# Computed mutational walk of an antibody Fv against a *Burkholderia glumae* phospholipase D family protein

Target, phospholipase D family protein from *Burkholderia glumae* (its residues are written without a prefix): MLSVIDSARSELDVAAYELTNRHIVTHLMARARAGVQVRVVLDRSQLDGRGSKLPELAAAGIPVRIDLAVPLMHDKFIVADRDTTQTGSMNYTQAGALHNAENVLVIWHHAAVAAAAFSAWTKLWDESQPYPGRQ

Starting antibody Fv (H: heavy chain, L: light chain, each numbered sequentially): VH: EVQLVESGGGLVQPGGSLRLSCAASGYTFTDYWIHWVRQAPGKGLEWIGGIDPDDGVAIFSPKFKGRFTISADTSKNTAYLQMNSLRAEDTAVYYCARLNLRKGFDYWGQGTLVTVSS VL: DIQMTQSPSSLSASVGDRVTITCRASSSIDGIFLHWYQQKPGKAPKLLIYSGSSLESGVPSRFSGSRSGTDFTLTISSLQPEDFATYYCQQTNVPPTFGQGTKVEIK

Predicted starting complex, target first:
């Protein structure tokens, strides 16, 4: 999981139902500080405030959008550099990383799979509203 | 019942320092950001900064960066506002408030008065 | 940073009057990030309306929030004696910012 994030040299495109794990967020912010284009789409439930890292991502200058176009955006995947894809059942929470029975699939350096995942990610991004609310 | 209680206000000389406390109860402290907001006599609300107690990440209004710091102690369910190099214009009632991302600042403390005067 | 501008800065009204307060953001924001607070003298602010139009628990139905174009509006349909207070709008993007307030006074 963190290895895909840390591998990114040009861009990271993240879709998450839940993103509350401080280690994942710290690594995303580190890639952004290193000049990687980081973008995050989250489900509307992240507005409930419990454990959300939405304000600190926004404070770090990472573009974040909330999918308000659907009742539930349950996707959990990362596209790195448009050539690497991570997907699976795991939410990006502390429980998902440490306690739950989850699976994660990483497809390294596979442009055709990454292009399909990026197309799916772009659909989510285009339908989502910016936090902090620009657009 | 969610409660926030500020303490530590008082009279301080220009150039002095003061630490305010915000004791939280009635909810899981690490689940919500705590923000500091002040109000000078007869004036509006002014946001100072906030902290995520889960990881200690703080954000600040640029106006206060360098003079004020925010910290949290999860063993005491308490957030702190450390104010340094105080000036007369820092005289205000200081509030802490809990951020609910859906509702805004849903709970506020009663406020604590800081007076900066010779 | 998104600046919030309230109008009017103060108003005088009688019990039973309809009162309208407007808040405009310097950049477009989604209404889910716009909230209204009531503050009585000597008291902390109290959340009144959240996410543009949702009433906080215990808030009377005479209070409502709405949006018209780029302006967010707080309306008190029939002003009561307990409604004389100062009202603030706030946006909660980063950094959060408040309007300068609107004081509602008797007559």
């Amino acid at each position: 999981m963190l290895s895909v994030i840390d591998s990114a040299r040009s861009e990271l495109d993240v879709a998450a139902y839940e993103l509350t794990n401080r280690h994942i967020v710290t690594h995303l912010m580190a890639r952004a500080r290193a000049g990687v284009q980081v973008r995050v789409v989250l489900d509307r439930s992240q507005l409930d405030g419990r454990g959300s890292k939405l304000p600190e991502l926004a404070a770090a200058g990472i573009p974040v959008r909330i999918d308000l176009a659907v009742p539930l955006m349950h996707d959990k995947f990362i596209v790195a550099d448009r050539d690497t894809t991570q997907t699976g059942s795991m939410n990006y929470t502390q429980a998902g990383a440490l306690h739950n029975a989850e699976n994660v699939l990483v497809i390294w350096h596979h442009a055709a799979v990454a292009a399909a995942a990026f197309s799916a990610w772009t659909k989510l991004w285009d339908e989502s509203q910016p936090y902090p609310g620009r657009q | 019942e969610v409660q926030l209680v500020e303490s530590g206000g008082g009279l301080v000389q220009p150039g002095g320092s003061l630490r305010l406390s915000c004791a939280a109860s009635g909810y899981t402290f690490t689940d919500y950001w705590i923000h500091w907001v002040r109000q000078a006599p007869g004036k509006g609300l002014e946001w100072i900064g906030g902290i995520d107690p889960d990881d200690g990440v703080a954000i600040f209004s640029p106006k206060f960066k360098g003079r004020f710091t925010i910290s949290a102690d999860t063993s005491k369910n308490t957030a702190y506002l450390q104010m340094n190099s105080l000036r007369a214009e820092d005289t205000a009632v200081y509030y802490c408030a809990r951020l609910n991302l859906r509702k805004g600042f849903d709970y506020w403390g009663q406020g604590t008065l800081v007076t900066v005067s010779s | 940073d998104i600046q919030m501008t309230q109008s009017p800065s103060s108003l005088s009204a009688s019990v039973g009057d309809r009162v309208t307060i407007t808040c405009r953001a310097s950049s477009s924001i989604d209404g889910i990030f716009l909230h209204w607070y009531q503050q009585k003298p000597g008291k902390a602010p109290k959340l009144l309306i959240y996410s543009g139009s949702s009433l906080e628990s215990g808030v009377p139905s005479r209070f409502s929030g709405s949006r018209s174009g780029t302006d967010f509006t707080l309306t008190i349909s029939s002003l009561q004696p307990e409604d004389f207070a100062t009202y603030y709008c706030q946006q909660t993007n980063v950094p959060p910012t408040f309007g300068q307030g609107t004081k509602v006074e008797i007559k």

All structures and all statements about binding in this note were computed; none was measured in an experiment.

## 1. Mutation L:D30L

The takeaway for L:D30L, made in CDR-L1 of the starting design, was that predicted binding improved. The aspartate had made only marginal contact with the target's L68 and Q129. The leucine lay firmly against Q129. A plausible reason is that a nonpolar side chain suited this contact better than a charged one. L:L30 was carried forward in the new running best.

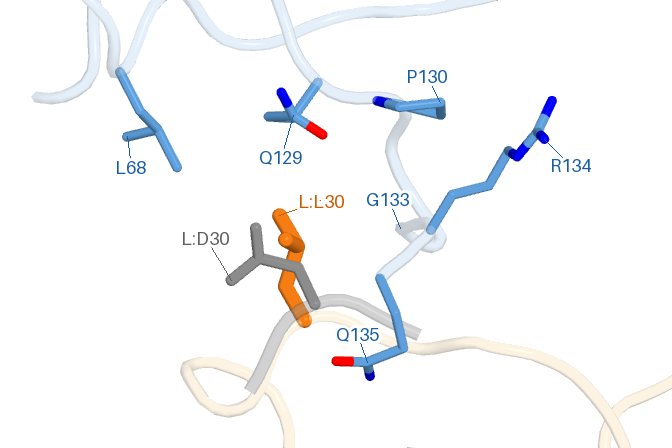
Close-up of L:D30L, with the old side chain in gray, the new one in orange and target residues, including L68 and Q129, in blue. Each close-up shows one of several predicted models, with close polar atoms joined by dashes; only those that persist from model to model count as bonds in the text.

## 2. Mutation H:R102S

The binder bearing H:R102S was predicted to engage the target less tightly than the running best did. In CDR-H3, the arginine had paired by charge with the target's D48, rested on L47 and shared a backbone-to-backbone hydrogen bond with L47. The serine kept both L47 contacts but lost the one to D48. Serine is short and uncharged, so the missing charge pair may have been part of the cost in this background. The arginine was retained.

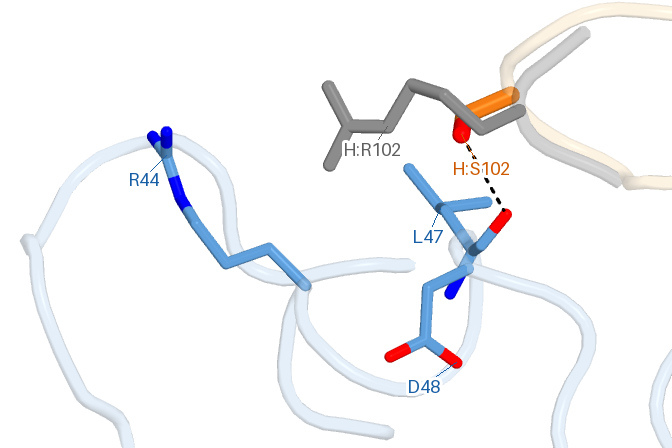
Close-up of H:R102S with the target's R44, L47 and D48.

## 3. Mutations H:N100T + H:D106T + L:P96Y

Predicted affinity for the H:N100T + H:D106T + L:P96Y variant went up. In CDR-H3, H:N100 had only grazed the target's L47 and D48, whereas H:T100 settled against D48 and G49. H:106, in the same loop, had no steady target contact before or after. In CDR-L3, L:P96 had made no steady contact, and L:Y96 reached P55 and Y131 only lightly. Nearby, H:L101 gained a backbone-to-backbone hydrogen bond with L47 and contact with Y131, which L:N93 also met. The firmer contact at H:100 may have helped, but the three mutations were not separated. All three joined the running best.

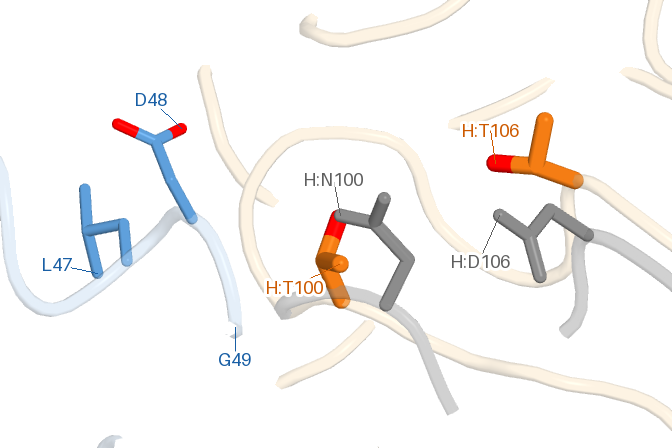
Close-up of H:N100T and H:D106T with the target's L47, D48 and G49.

## 4. Mutation H:R102S

Status of H:R102S, now tested in the updated background: predicted affinity was retained from the running best, with no clear change. The arginine side chain had bonded to the backbone of the target's R44, paired by charge with D48 and rested on L47 and D48. The serine gave up the R44 bond and the charge pair, but its side chain formed hydrogen bonds with D48 and the backbone of L47. These polar contacts may have compensated for the lost charge. Without a gain, the arginine stayed in the running best.

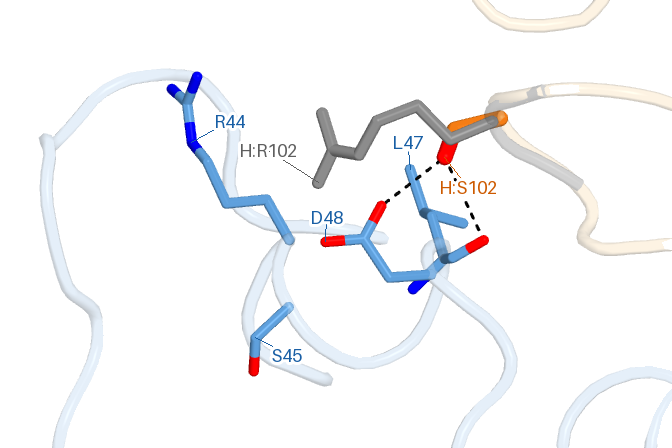
Close-up of H:R102S in the updated background, with the target's R44, S45, L47 and D48.

## 5. Mutation L:T92Y

The takeaway for L:T92Y, in CDR-L3, was that predicted binding deteriorated severely. The threonine's contribution had been a hydrogen bond from its backbone to the target's Y131. With tyrosine, the modelled complex was too uncertain for its contacts to be read. Tyrosine is much larger than threonine, and its bulk may have been hard to accommodate here. The threonine was kept.

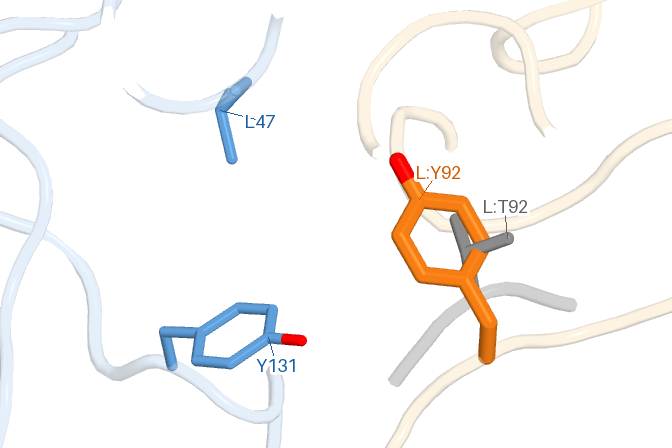
Close-up of L:T92Y with the target's L47 and Y131.

## 6. Mutation H:D55M

The binder bearing H:D55M was predicted to engage the target about as tightly as the running best did. In CDR-H2, the aspartate had touched the target's R22 and K53 while sitting close to E56, which carries the same negative charge. The methionine touched R22, V25, K53 and E56. Elsewhere, H:D31 gained a charge pair with R50, while L:S28 lost its contact with Q135. Broader contact by an uncharged side chain may have balanced the loss of a negative charge near R22 and K53. The aspartate remained.

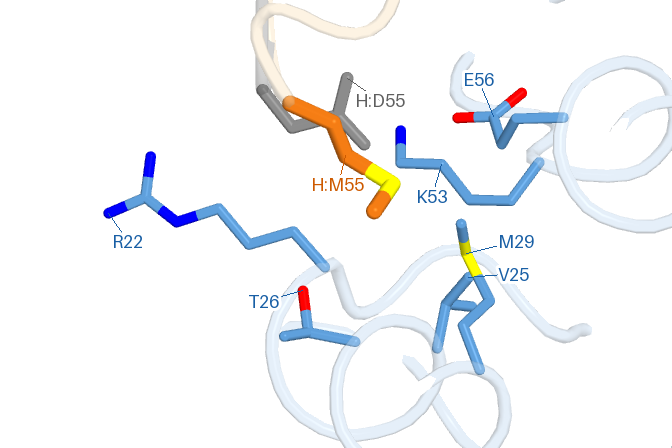
Close-up of H:D55M with the target's R22, V25, K53 and E56 among the residues drawn.

## 7. Mutations L:F33W + L:Y96R

Predicted affinity for the L:F33W + L:Y96R variant went down sharply. In CDR-L1, L:F33 had rested on the target's L47 and Y131. In CDR-L3, L:Y96 had made slight contact with P55 and Y131. The model placed the altered antibody too uncertainly for either new side chain's contacts to be interpreted. The contacts therefore do not explain the loss, and it cannot be assigned to one mutation. Neither was carried forward.

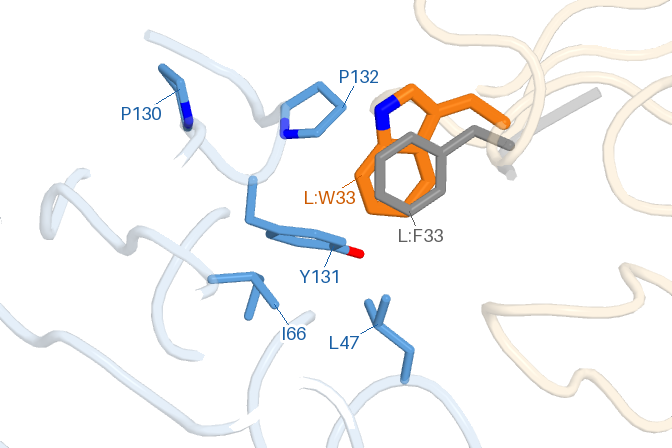
Close-up of L:F33W with the target's L47, Y131 and P132 among the residues drawn.

## 8. Mutation L:T92P

Status of L:T92P: predicted affinity was greatly diminished versus the running best. The backbone hydrogen bond from position L:92 to the target's Y131 survived the change. The losses lay nearby, where L:V94 no longer made its own backbone hydrogen bond to Y131 and L:S28 no longer touched Q135. Proline's rigid ring may have disturbed the CDR-L3 loop, although the contacts account for the size of the drop only in part. The threonine stayed.

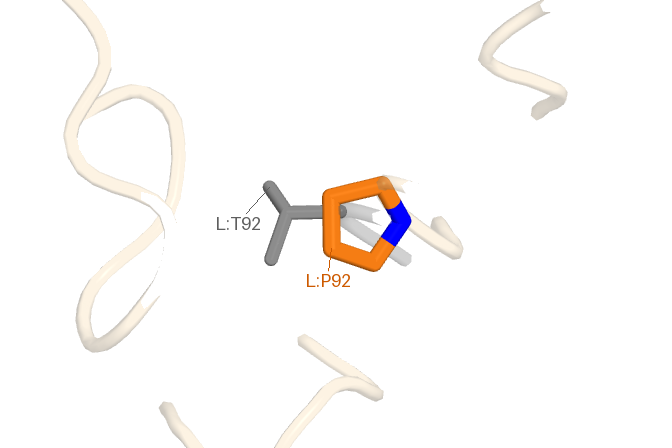
Close-up of L:T92P, with no target residue close enough to be drawn.

## 9. Mutation L:F33I

The takeaway for L:F33I, in CDR-L1, was that predicted binding deteriorated. The phenylalanine had bridged the target's L47 and Y131. The isoleucine touched Y131 and P132 but not L47. L:L30 and L:I2 gained contacts with this part of the target, while H:R102 lost its bond to the backbone of R44 and L:V94 its backbone bond to Y131. The smaller, non-aromatic side chain may have filled the space beside L47 less well. The phenylalanine was retained.

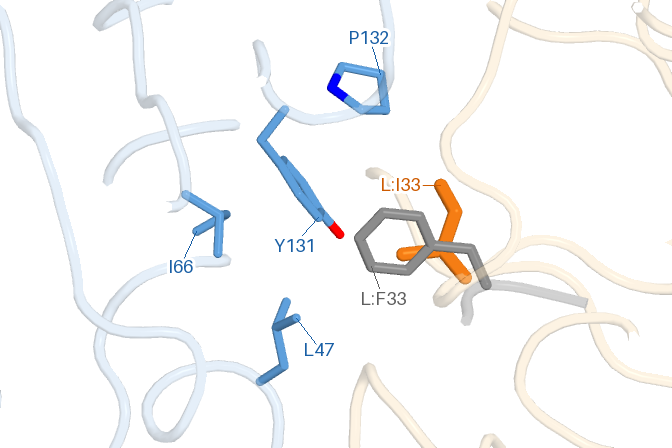
Close-up of L:F33I with the target's L47, I66, Y131 and P132.

## 10. Mutations H:D52N + L:V94L

The binder bearing H:D52N + L:V94L was predicted to engage the target more tightly than the running best did. In CDR-H2, H:D52 had paired by charge with the target's K53 but sat near the like-charged E56. H:N52 gave up the K53 pair and formed side-chain hydrogen bonds with E56 and the backbone of S52. In CDR-L3, L:L94 preserved the valine's contact with Y131 and its backbone hydrogen bond there. Removing a negative charge beside E56 is a likely contributor, though the two mutations were not tested apart. Both entered the running best.

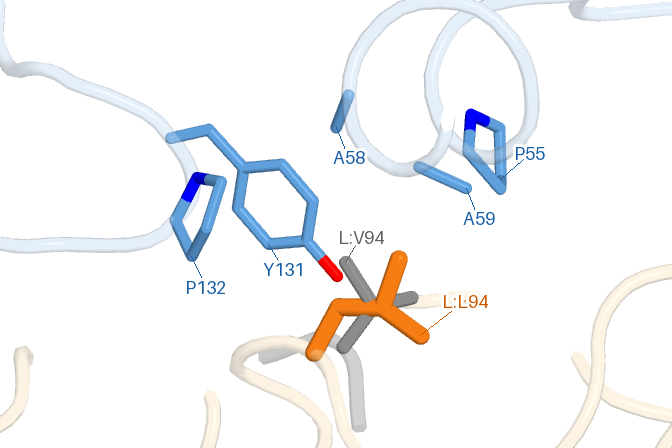
Close-up of L:V94L with the target's P55, A58, A59, Y131 and P132.

## 11. Mutations H:V57A + L:T92I

Predicted affinity for the H:V57A + L:T92I variant went down. In CDR-H2, H:A57 still touched the target's E56, as the valine had. In CDR-L3, L:I92 kept the backbone hydrogen bond to Y131. Contacts disappeared around them: H:I59 left A59, L:N93 lost its bond to the backbone of G133, and L:L94 lost its backbone bond to Y131. Alanine's smaller nonpolar surface may have contributed, but the pair cannot be untangled. Both original residues stayed.

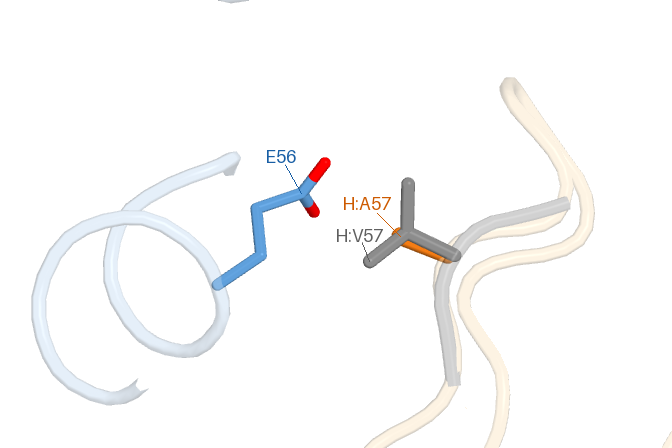
Close-up of H:V57A with the target's E56.

## 12. Mutations H:R102S + L:N93Y

Status of H:R102S + L:N93Y: predicted affinity was retained from the running best, without a clear shift. In CDR-H3, the serine lost the arginine's charge pair with the target's D48 but hydrogen-bonded to D48 and still touched L47. In CDR-L3, L:N93 had rested on P132 and bonded to the backbone of G133. L:Y93 exchanged that bond for contact with both Y131 and P132. Aromatic contact may have made up for the lost polar one. Neither mutation was carried forward.

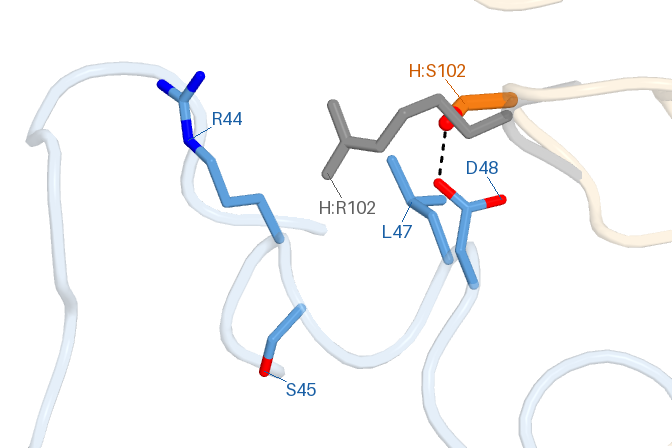
Close-up of H:R102S with the target's R44, S45, L47 and D48, from the variant that also carried L:N93Y.

## 13. Mutations H:I59P + L:L30I

The takeaway for H:I59P + L:L30I was that predicted binding deteriorated severely. In CDR-H2, H:I59 had rested on the target's A59, and the proline made no steady contact. In CDR-L1, L:I30 still lay against Q129, as the leucine had. L:L94 also lost its contact with Y131. The missing nonpolar contact at A59 fits the decline, but the paired test does not prove it responsible. The running best was unchanged.

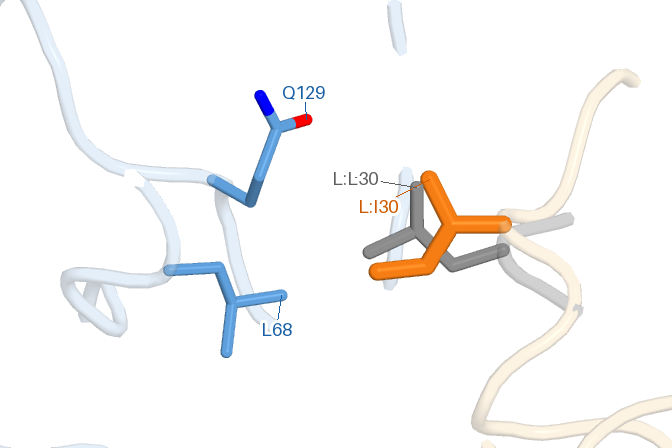
Close-up of L:L30I with the target's L68 and Q129.

## 14. Mutations H:I59E + L:F33L + L:T92N

The binder bearing H:I59E + L:F33L + L:T92N was predicted to engage the target far less tightly than the running best did. H:E59 exchanged the isoleucine's contact with the target's A59 for a charge pair with R134. L:L33 kept contact with Y131 but lost L47. L:N92 preserved the backbone hydrogen bond to Y131, yet L:L94 lost both of its contacts with that residue. The new charge pair apparently did not offset the combined losses, whose shares remain unknown. All three mutations were dropped.

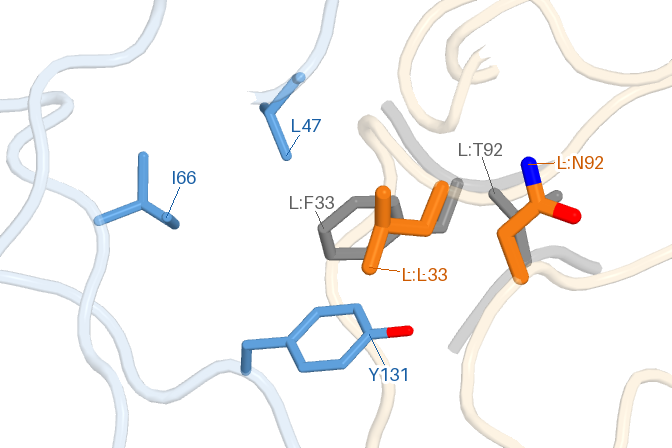
Close-up of L:F33L and L:T92N with the target's L47, I66 and Y131.

## 15. Mutations L:T92L + L:N93Y

Predicted affinity for the L:T92L + L:N93Y variant stayed about the same. Both positions lie in CDR-L3. L:L92 kept the backbone hydrogen bond to the target's Y131, and L:Y93 touched Y131 and P132 while losing the asparagine's bond to the backbone of G133. L:L94 lost its contacts with Y131, and H:L101 no longer met P55. The tyrosine's aromatic contact may have balanced these losses. The running best stood.

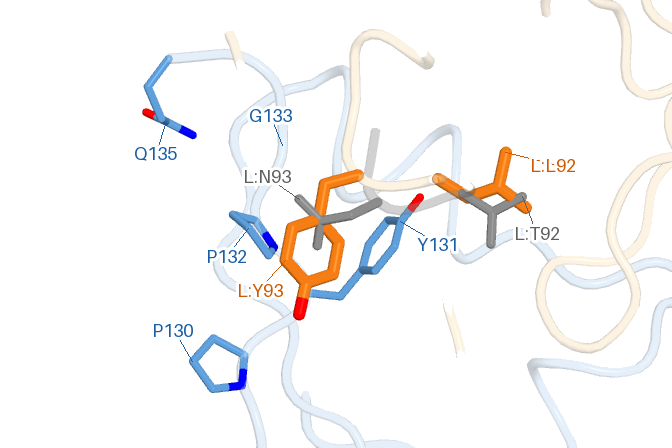
Close-up of L:T92L and L:N93Y with the target's Y131, P132 and G133 among the residues drawn.

## Final design

The overall best was the variant reached at step 10, carrying L:D30L, H:N100T, H:D106T, L:P96Y, H:D52N and L:V94L. Its predicted binding was far better than that of the starting design.

Final antibody Fv: VH: EVQLVESGGGLVQPGGSLRLSCAASGYTFTDYWIHWVRQAPGKGLEWIGGINPDDGVAIFSPKFKGRFTISADTSKNTAYLQMNSLRAEDTAVYYCARLTLRKGFTYWGQGTLVTVSS VL: DIQMTQSPSSLSASVGDRVTITCRASSSILGIFLHWYQQKPGKAPKLLIYSGSSLESGVPSRFSGSRSGTDFTLTISSLQPEDFATYYCQQTNLPYTFGQGTKVEIK

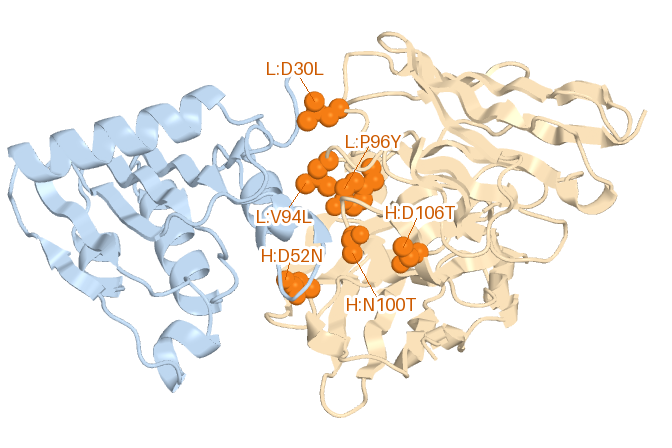
The whole final complex, with the target in pale blue, the binder in pale orange and side chains that differ from the start as orange spheres.

## What this target wants from a binder

The predictions favored a nonpolar residue at L:30, beside the target's Q129, where leucine alone improved on aspartate. They favored phenylalanine at L:33, spanning L47 and Y131: isoleucine was worse by itself, and the tryptophan and leucine variants also fell, though in combinations.

At L:92, threonine was never surpassed. Tyrosine and proline were each strongly disfavored alone, while leucine was tolerated alongside L:N93Y. Keeping the backbone bond to Y131 was not enough to protect predicted affinity.

On the heavy chain, a nonpolar H:I59 against A59 looked worth keeping, since proline and glutamate both appeared in much weaker variants, although neither was tested alone. Near K53 and E56, charge called for balance: asparagine at H:52 came with a gain, shared with L:V94L, and methionine at H:55 was neutral. At H:102, arginine or a serine able to hydrogen-bond with D48 served about equally in the later backgrounds.

The gain from H:N100T, H:D106T and L:P96Y belongs to the group. The predictions advise against bulky or rigid replacements at L:92, loss of the aromatic ring at L:33, and extra negative charge beside E56, the last being an inference from a paired change.